Tuning a minibinder against tRNA-(guanine-N1)-methyltransferase

The binder covered a patch of tRNA-(guanine-N1)-methyltransferase built mostly from strands and loops. An isoleucine, a leucine and prolines offered greasy surfaces, with histidines and charged side chains alongside.

The target sequence: MSWIDIGHIDEVPLRGARLLKTPMGCIAVFRTAEAEVFAASNSCPHKGGPLSEGIVHGQSVTCPLHNWVFDLNTGEAQGADDGRIETYPLRLEGARILIDASALARRSAA

The starting minibinder, 64 residues long: MSYPEFKDEEDYKRQMYLMKKLYNAAEDGKGPEDFSEEDKALYEELKKNNPKAVKAYLEYRKKQ

The two are predicted to dock like this:
Amino acid sequence: MSWIDIGHIDEVPLRGARLLKTPMGCIAVFRTAEAEVFAASNSCPHKGGPLSEGIVHGQSVTCPLHNWVFDLNTGEAQGADDGRIETYPLRLEGARILIDASALARRSAA
Amino acid sequence: MSYPEFKDEEDYKRQMYLMKKLYNAAEDGKGPEDFSEEDKALYEELKKNNPKAVKAYLEYRKKQ
Repeated sequence: MSWIDIGHIDEVPLRGARLLKTPMGCIAVFRTAEAEVFAASNSCPHKGGPLSEGIVHGQSVTCPLHNWVFDLNTGEAQGADDGRIETYPLRLEGARILIDASALARRSAA
Repeated sequence: MSYPEFKDEEDYKRQMYLMKKLYNAAEDGKGPEDFSEEDKALYEELKKNNPKAVKAYLEYRKKQ
């Protein structure tokens, strides 16, 4: 287990997101509350909508293109929609956001 | 880049501005009835131009 520091929580707008760029694509880092963050793949599985540009509400994000709603805890689409996004464990140490390096390694090996 | 679901990039930005405002207001127990006259007019346009988005918002608001 190792954790990578990906930045300060204030870089993520409240009820908004920032991008973490990786060689395998973008991960969206959402701030759902003052001290609460989630990470998931940025691409909506429906038609590739940019989830980082979506609407953050509760612990969910709504894709801007066709309004699919994803639970950021599980990555699963809610309601009548059927799909899921990959999530990545985060941890806060003070104001620093850490991401699980093992989860990133598993994505790269796939 | 513009998305085919929207008229152009300005339309996308305008709709996202209003959708985010609607959801943020709902977190505070407020809605479009509390907006400026300009934003109320944008909401009426949104209802016509993107009824699926408004339906999703109304269902969210109902649960708040």

Nothing here was measured in a lab; both the structures and the binding effects were computed. Each step applied one or two swaps to the best design so far and was judged against it.

Step 1 changed the binder's glutamate 5 to isoleucine and tyrosine 23 to glutamine. Glu5, in a loop, had hydrogen-bonded to and rested against target His66, while Tyr23, in helix 1, had covered target Ile55 and His57. The substitutions sharply reduced predicted affinity. No reliable bound arrangement emerged, so contacts could not show which swap was responsible.

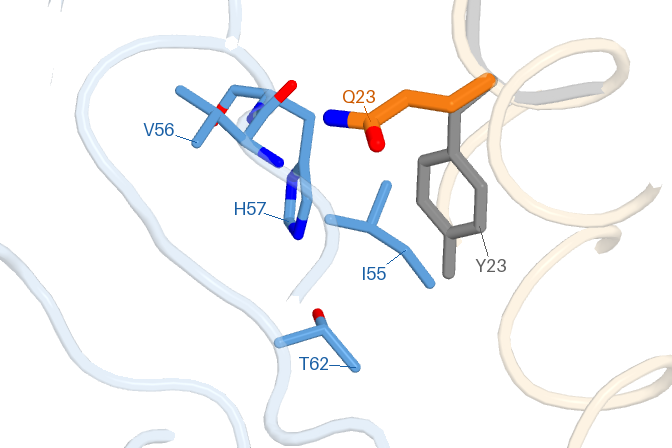
Tyrosine 23 to glutamine, overlaid on the earlier pose near target Ile55, Val56, His57 and Thr62, with the old side chain gray, the new one orange and target residues blue. These views use one predicted model apiece and draw its polar contacts as dashes; the text follows the consensus of the predictions, so the two can differ.

Step 2 swapped tyrosine 23 to histidine and, in helix 3, tyrosine 60 to tryptophan. Both tyrosines had leaned on target His57. When it came to this pair, modelled binding got much worse. The binder could not be placed with confidence, perhaps because two neighbors of that histidine changed at once.

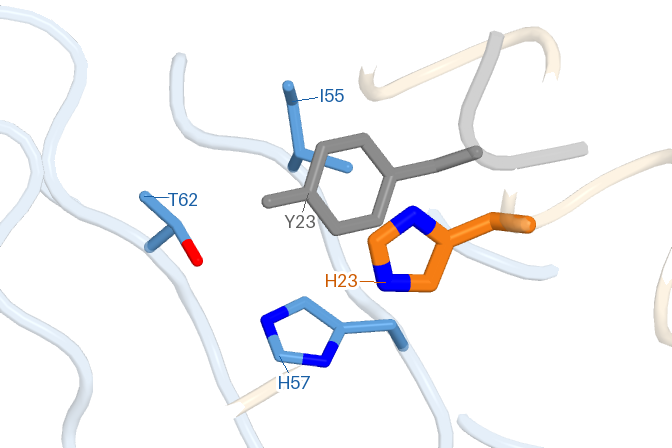
Tyrosine 23 to histidine, beside target Ile55, His57 and Thr62.

Step 3 combined lysine 20 to glutamine with tyrosine 60 to isoleucine. Lys20, in helix 1, had hydrogen-bonded to the backbone of target Glu53. The swaps appeared to leave predicted affinity far lower. Gln20 bonded to the backbone of target Val56 instead, and Ile60 still touched target His57, though a branched chain may have suited that ring less than an aromatic did.

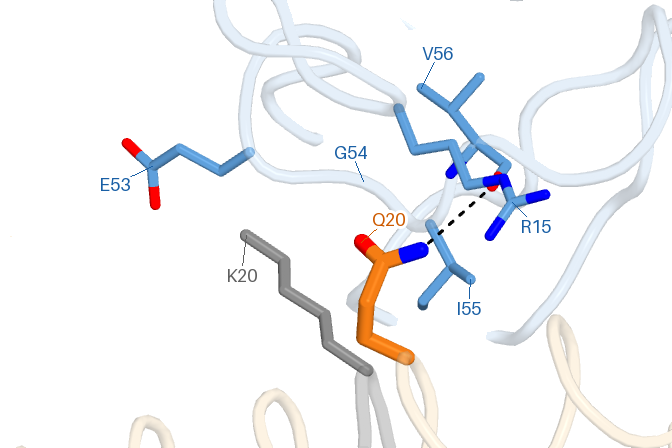
Lysine 20 to glutamine, near target Arg15, Glu53, Ile55 and Val56.

Step 4 changed lysine 55 to glutamate and tyrosine 60 to tryptophan, both in helix 3. Unlike Tyr60, the binder's Lys55 had made no lasting target contact. These substitutions reduced predicted affinity. Glu55 found no partner either, and Trp60 stayed against target His57, so the contacts did not explain the drop.

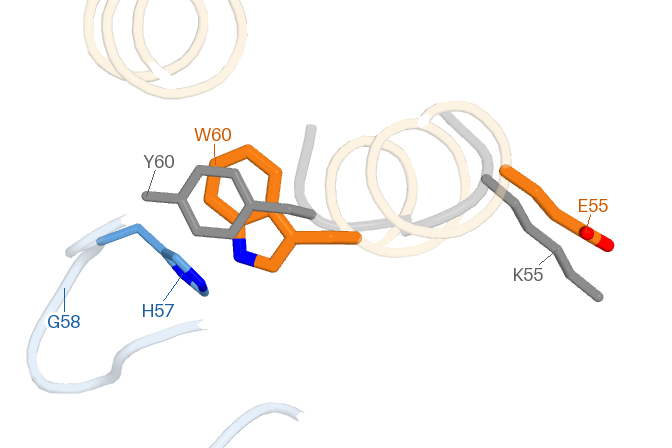
Tyrosine 60 to tryptophan and lysine 55 to glutamate, with target His57 and Gly58.

Step 5 made a single swap beside target His66, glutamate 5 to tryptophan. Here, computed binding got much worse. No dependable pose was found, suggesting that a bulky ring could not stand in for the hydrogen-bonding carboxylate.

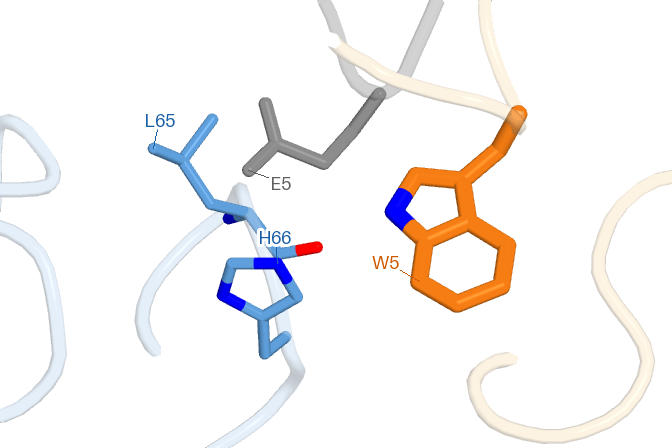
Glutamate 5 to tryptophan, overlaid on the earlier pose near target Leu65 and His66.

Step 6 swapped tyrosine 3 to isoleucine and asparagine 24 to aspartate. Tyr3, in a loop, had lain against target Pro50 and Leu65, while Asn24, in helix 1, had only grazed target Arg15. The pair seemed to leave expected affinity far lower. The binder's placement became uncertain. Aromatic rings stack well on proline, so losing Tyr3 was a plausible cause, though it was never tested alone.

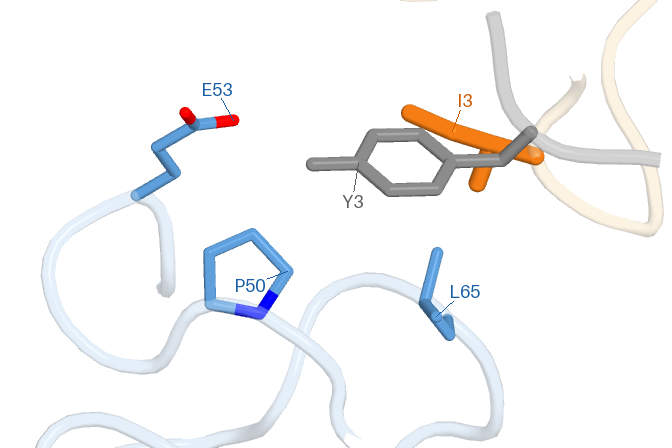
Tyrosine 3 to isoleucine, near target Pro50, Glu53 and Leu65.

Step 7 changed glutamate 5 to glycine and tyrosine 60 to phenylalanine, altering the partners of target His66 and His57 respectively. The substitutions greatly reduced predicted affinity. Phe60 kept its contact, but Gly5 held nothing, and Tyr3 left target Pro50 and Leu65 as the binder's Pro4 met that leucine. The flexible glycine may have let the loop slip.

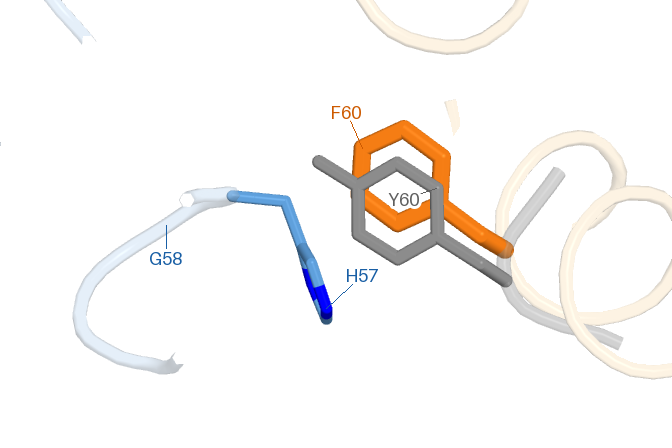
Tyrosine 60 to phenylalanine, beside target His57 and Gly58.

Step 8 paired methionine 16 to lysine with lysine 52 to tyrosine. Met16, in helix 1, had nestled against target Gly54, Ile55 and Pro64, while Lys52, in helix 3, had brushed target Asn67. With these swaps, modelled binding got far worse. Lys16 kept target Pro64 and bonded to the backbone of target Glu53, which Lys20 released, and Tyr52 met target Asn67 and Trp68. Putting a charge on a greasy patch was a likely cost, although the tyrosine could have contributed.

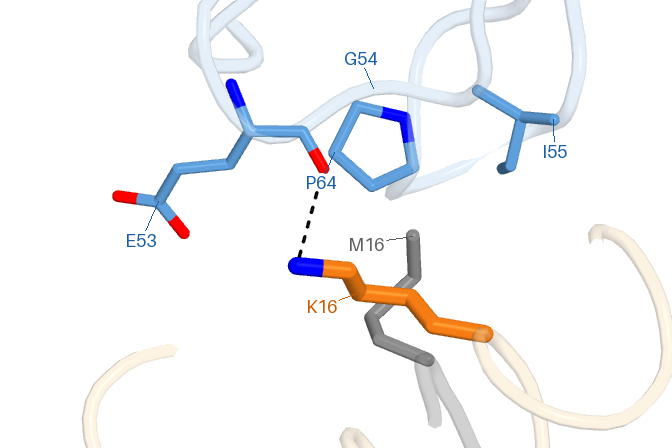
Methionine 16 to lysine, among target Glu53, Gly54, Ile55 and Pro64.

Step 9 swapped glutamate 5 to methionine, again next to target His66. This appeared to leave predicted affinity much lower. Met5 lay against target Leu65 and His66 without the hydrogen bond, and Lys20 lost its bond to target Glu53. Packing alone was apparently not enough at position 5. The starting sequence remained the best design so far.

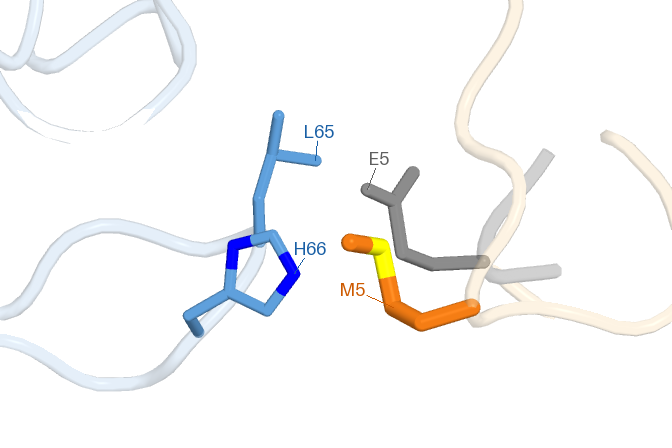
Glutamate 5 to methionine, beside target Leu65 and His66.

Step 10 changed alanine 56 to valine and tyrosine 60 to phenylalanine in helix 3. Ala56 had scarcely reached target Asn67, and Tyr60 had rested on target His57. The substitutions enhanced predicted affinity, and both were carried forward. Val56 pressed against target Asn67, Phe60 kept the histidine contact, and Lys52 gained a hydrogen bond to the backbone of target His66 and a salt bridge with target Asp81. Lys20 lost its bond to target Glu53, which therefore seemed dispensable. Helix 3 probably sat more snugly, but neither swap could be credited alone.

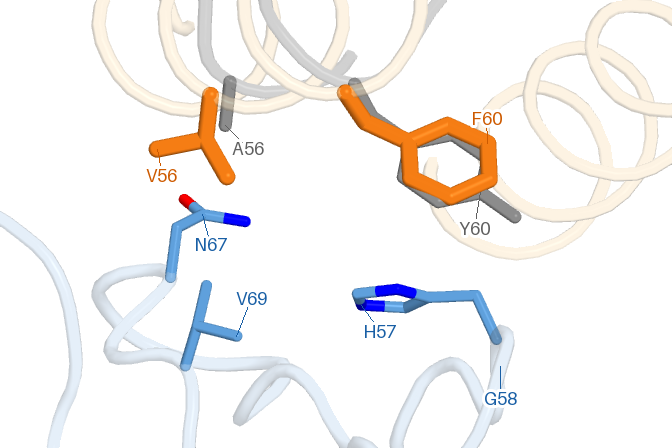
Tyrosine 60 to phenylalanine and alanine 56 to valine, with target His57, Gly58, Asn67 and Val69.

Step 11 swapped tyrosine 23 to methionine, where the ring had covered target Ile55 and His57. With this swap, computed binding got better, and Met23 joined the best design so far. It kept both contacts. Elsewhere, the binder's Asn50 bonded to target Asn67, Val56 reached target Val69 and Phe60 reached target Gly58, while Glu5 and Met16 gave up some packing. A slimmer, flexible hydrophobic chain may have let the binder settle differently.

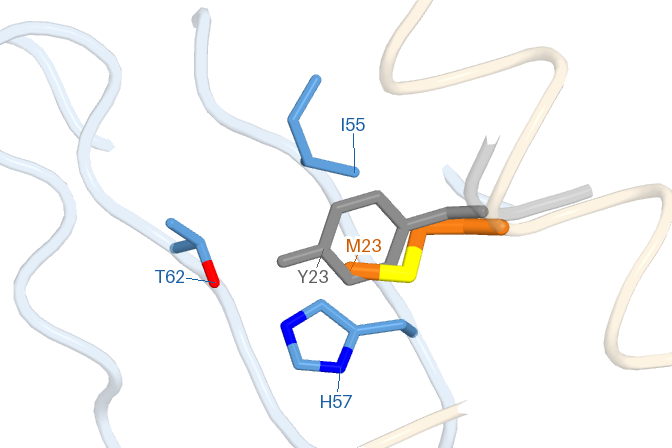
Tyrosine 23 to methionine, beside target Ile55, His57 and Thr62.

Step 12 changed asparagine 24 to tryptophan. By then, Asn24 was hydrogen-bonded to target Arg15. The swap seemed to leave predicted affinity about where it was, and was not kept. Trp24 lay against that arginine and bonded to the backbone of target Val56, and Met16 regained packing. However, Asn50 lost its bond and Phe60 left target Gly58, so gains and losses perhaps cancelled.

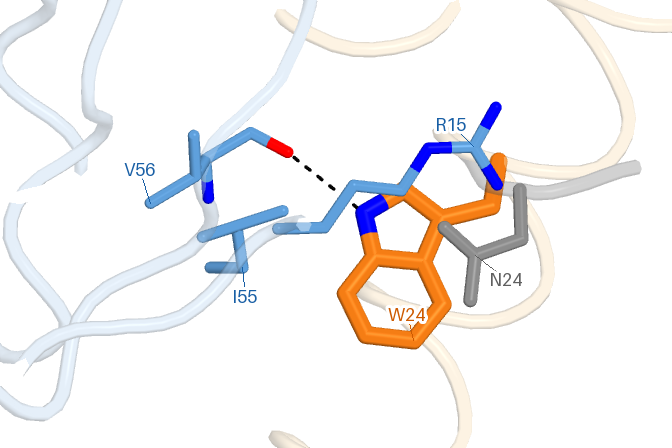
Asparagine 24 to tryptophan, near target Arg15, Ile55 and Val56.

Step 13 swapped valine 54 to isoleucine, at a helix 3 position with no consistent target contact. The substitution was roughly neutral for predicted affinity and was set aside. Ile54 also stayed off the interface, the likely reason, although the binder's Asp28 picked up a salt bridge with target Arg15.

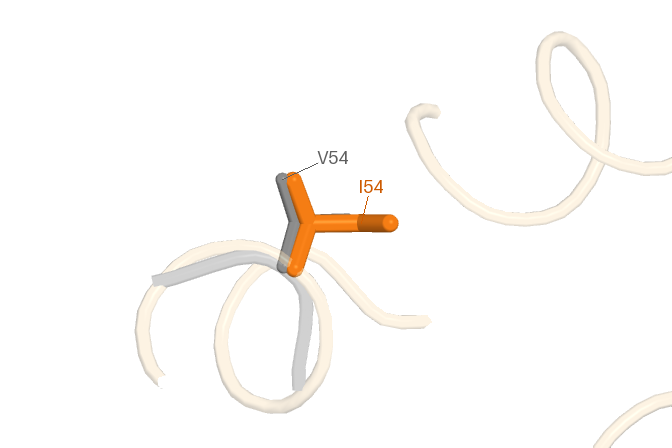
Valine 54 to isoleucine, with no target residue close enough to draw.

Step 14 changed lysine 20 to arginine and glutamate 27 to aspartate in helix 1. Lys20 had been resting on target Ile55, while Glu27 had lain along target Arg15, salt-bridged to it and bonded to the backbone of target Gly58. For this pair, modelled binding stayed about level, and neither was kept. Arg20 added a bond to the backbone of target Glu53, whereas the shorter Asp27 retained only the salt bridge. Preserving both charges may have been enough.

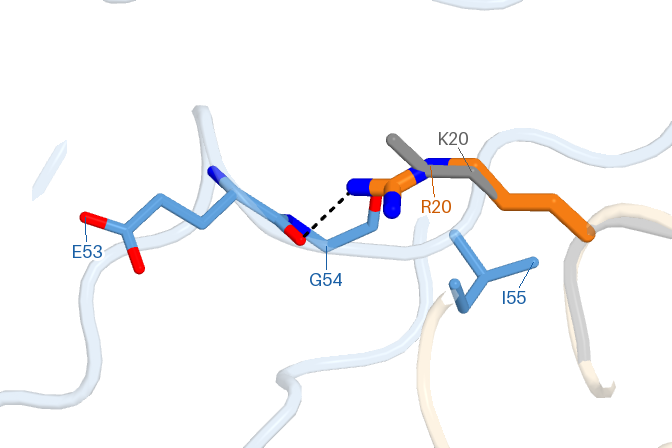
Lysine 20 to arginine, near target Glu53, Gly54 and Ile55.

Step 15 combined methionine 23 to tyrosine with asparagine 50 to serine. Met23 had covered target Ile55 and His57, and Asn50, in a loop, had bonded to target Asn67. The swaps appeared to leave expected affinity lower. Tyr23 kept the same partners and Glu5 and Met16 recovered packing, but Ser50 made no stable contact, and Lys20 and Glu27 lost contacts. This fitted a preference for methionine, though the shorter serine may have shared the blame.

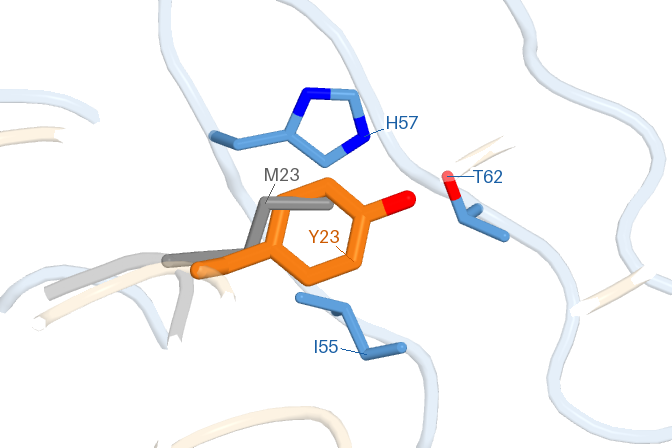
Methionine 23 to tyrosine, beside target Ile55, His57 and Thr62.

Step 16 tried lysine 20 to arginine alone, next to target Ile55. The substitution was essentially neutral for predicted affinity, so lysine stayed. Arg20 kept that contact and bonded to the backbone of target Glu53, again suggesting that this bond was worth little.

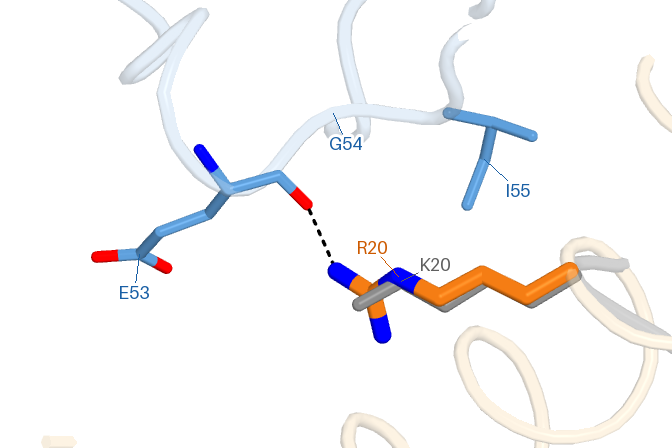
Lysine 20 to arginine, with target Glu53, Gly54 and Ile55.

Step 17 joined asparagine 24 to tryptophan with glutamate 27 to aspartate, replacing two partners of target Arg15. When it came to this combination, computed binding got worse. Trp24 made its earlier contacts, Asp27 kept the glutamate's interactions and added target His57, and Phe60 left target Gly58. The contacts offered no clear explanation, but swaps tolerated in separate designs may have interfered around the same arginine.

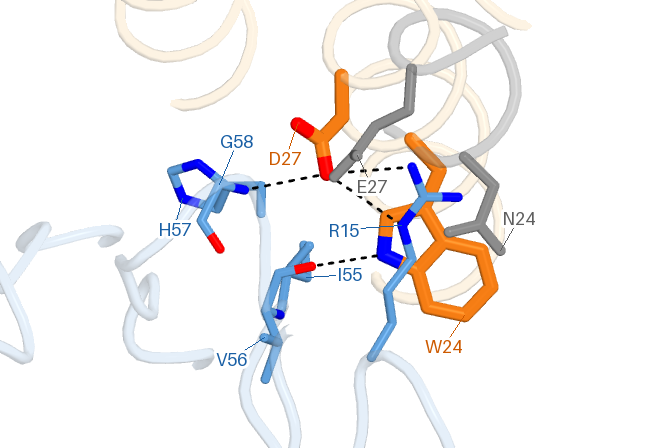
Glutamate 27 to aspartate and asparagine 24 to tryptophan, near target Arg15, Val56, His57 and Gly58.

Step 18 swapped lysine 52 to serine. Lys52 had engaged the target's His66 backbone, Asn67 and Asp81. The swap seemed to leave predicted affinity about where it was, and was not adopted. Ser52 hydrogen-bonded to target Asn67 instead, suggesting that the lysine's salt bridge was replaceable.

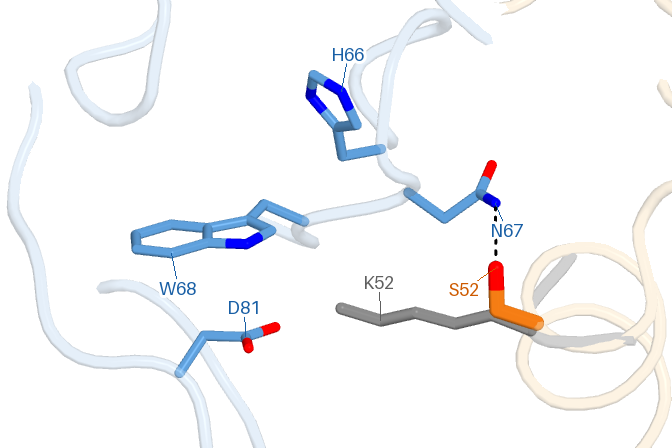
Lysine 52 to serine, near target His66, Asn67, Trp68 and Asp81.

The best design overall came from step 11 and carried tyrosine 23 to methionine, alanine 56 to valine and tyrosine 60 to phenylalanine. It was predicted to bind far better than the start, with a confidently modelled interface.

Its sequence: MSYPEFKDEEDYKRQMYLMKKLMNAAEDGKGPEDFSEEDKALYEELKKNNPKAVKVYLEFRKKQ

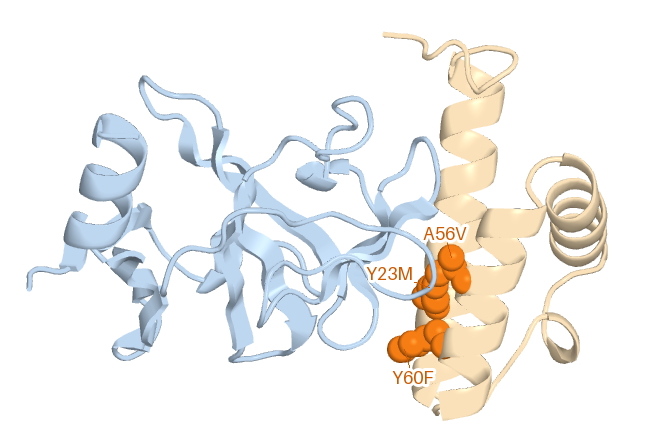
The final complex, with the target pale blue, the binder pale orange and side chains that differ from the start as orange spheres.

The predictions favored keeping the binder's opening loop, with Tyr3 and Phe6 on the target's Pro50 and Leu65 patch and Glu5 hydrogen-bonded to target His66. Every design that replaced Glu5 fared far worse. Along helix 1, they favored hydrophobic side chains, with Met16 on target Pro64, Met19 on target Ile55, and methionine rather than tyrosine at position 23. Polar partners flanked these, with Tyr12 bonded to target Glu53, and Asn24 and an acidic residue 27 facing target Arg15. In helix 3, they favored Val56 and Phe60 together, against target Val69 and His57 respectively.

Binder positions 20 and 54 tolerated conservative swaps, and position 52 accepted serine. Judging from paired swaps, the things to avoid were losing the ring at position 3, a charge at 16, glutamine or histidine at 23, tryptophan or isoleucine at 60, and Trp24 combined with Asp27.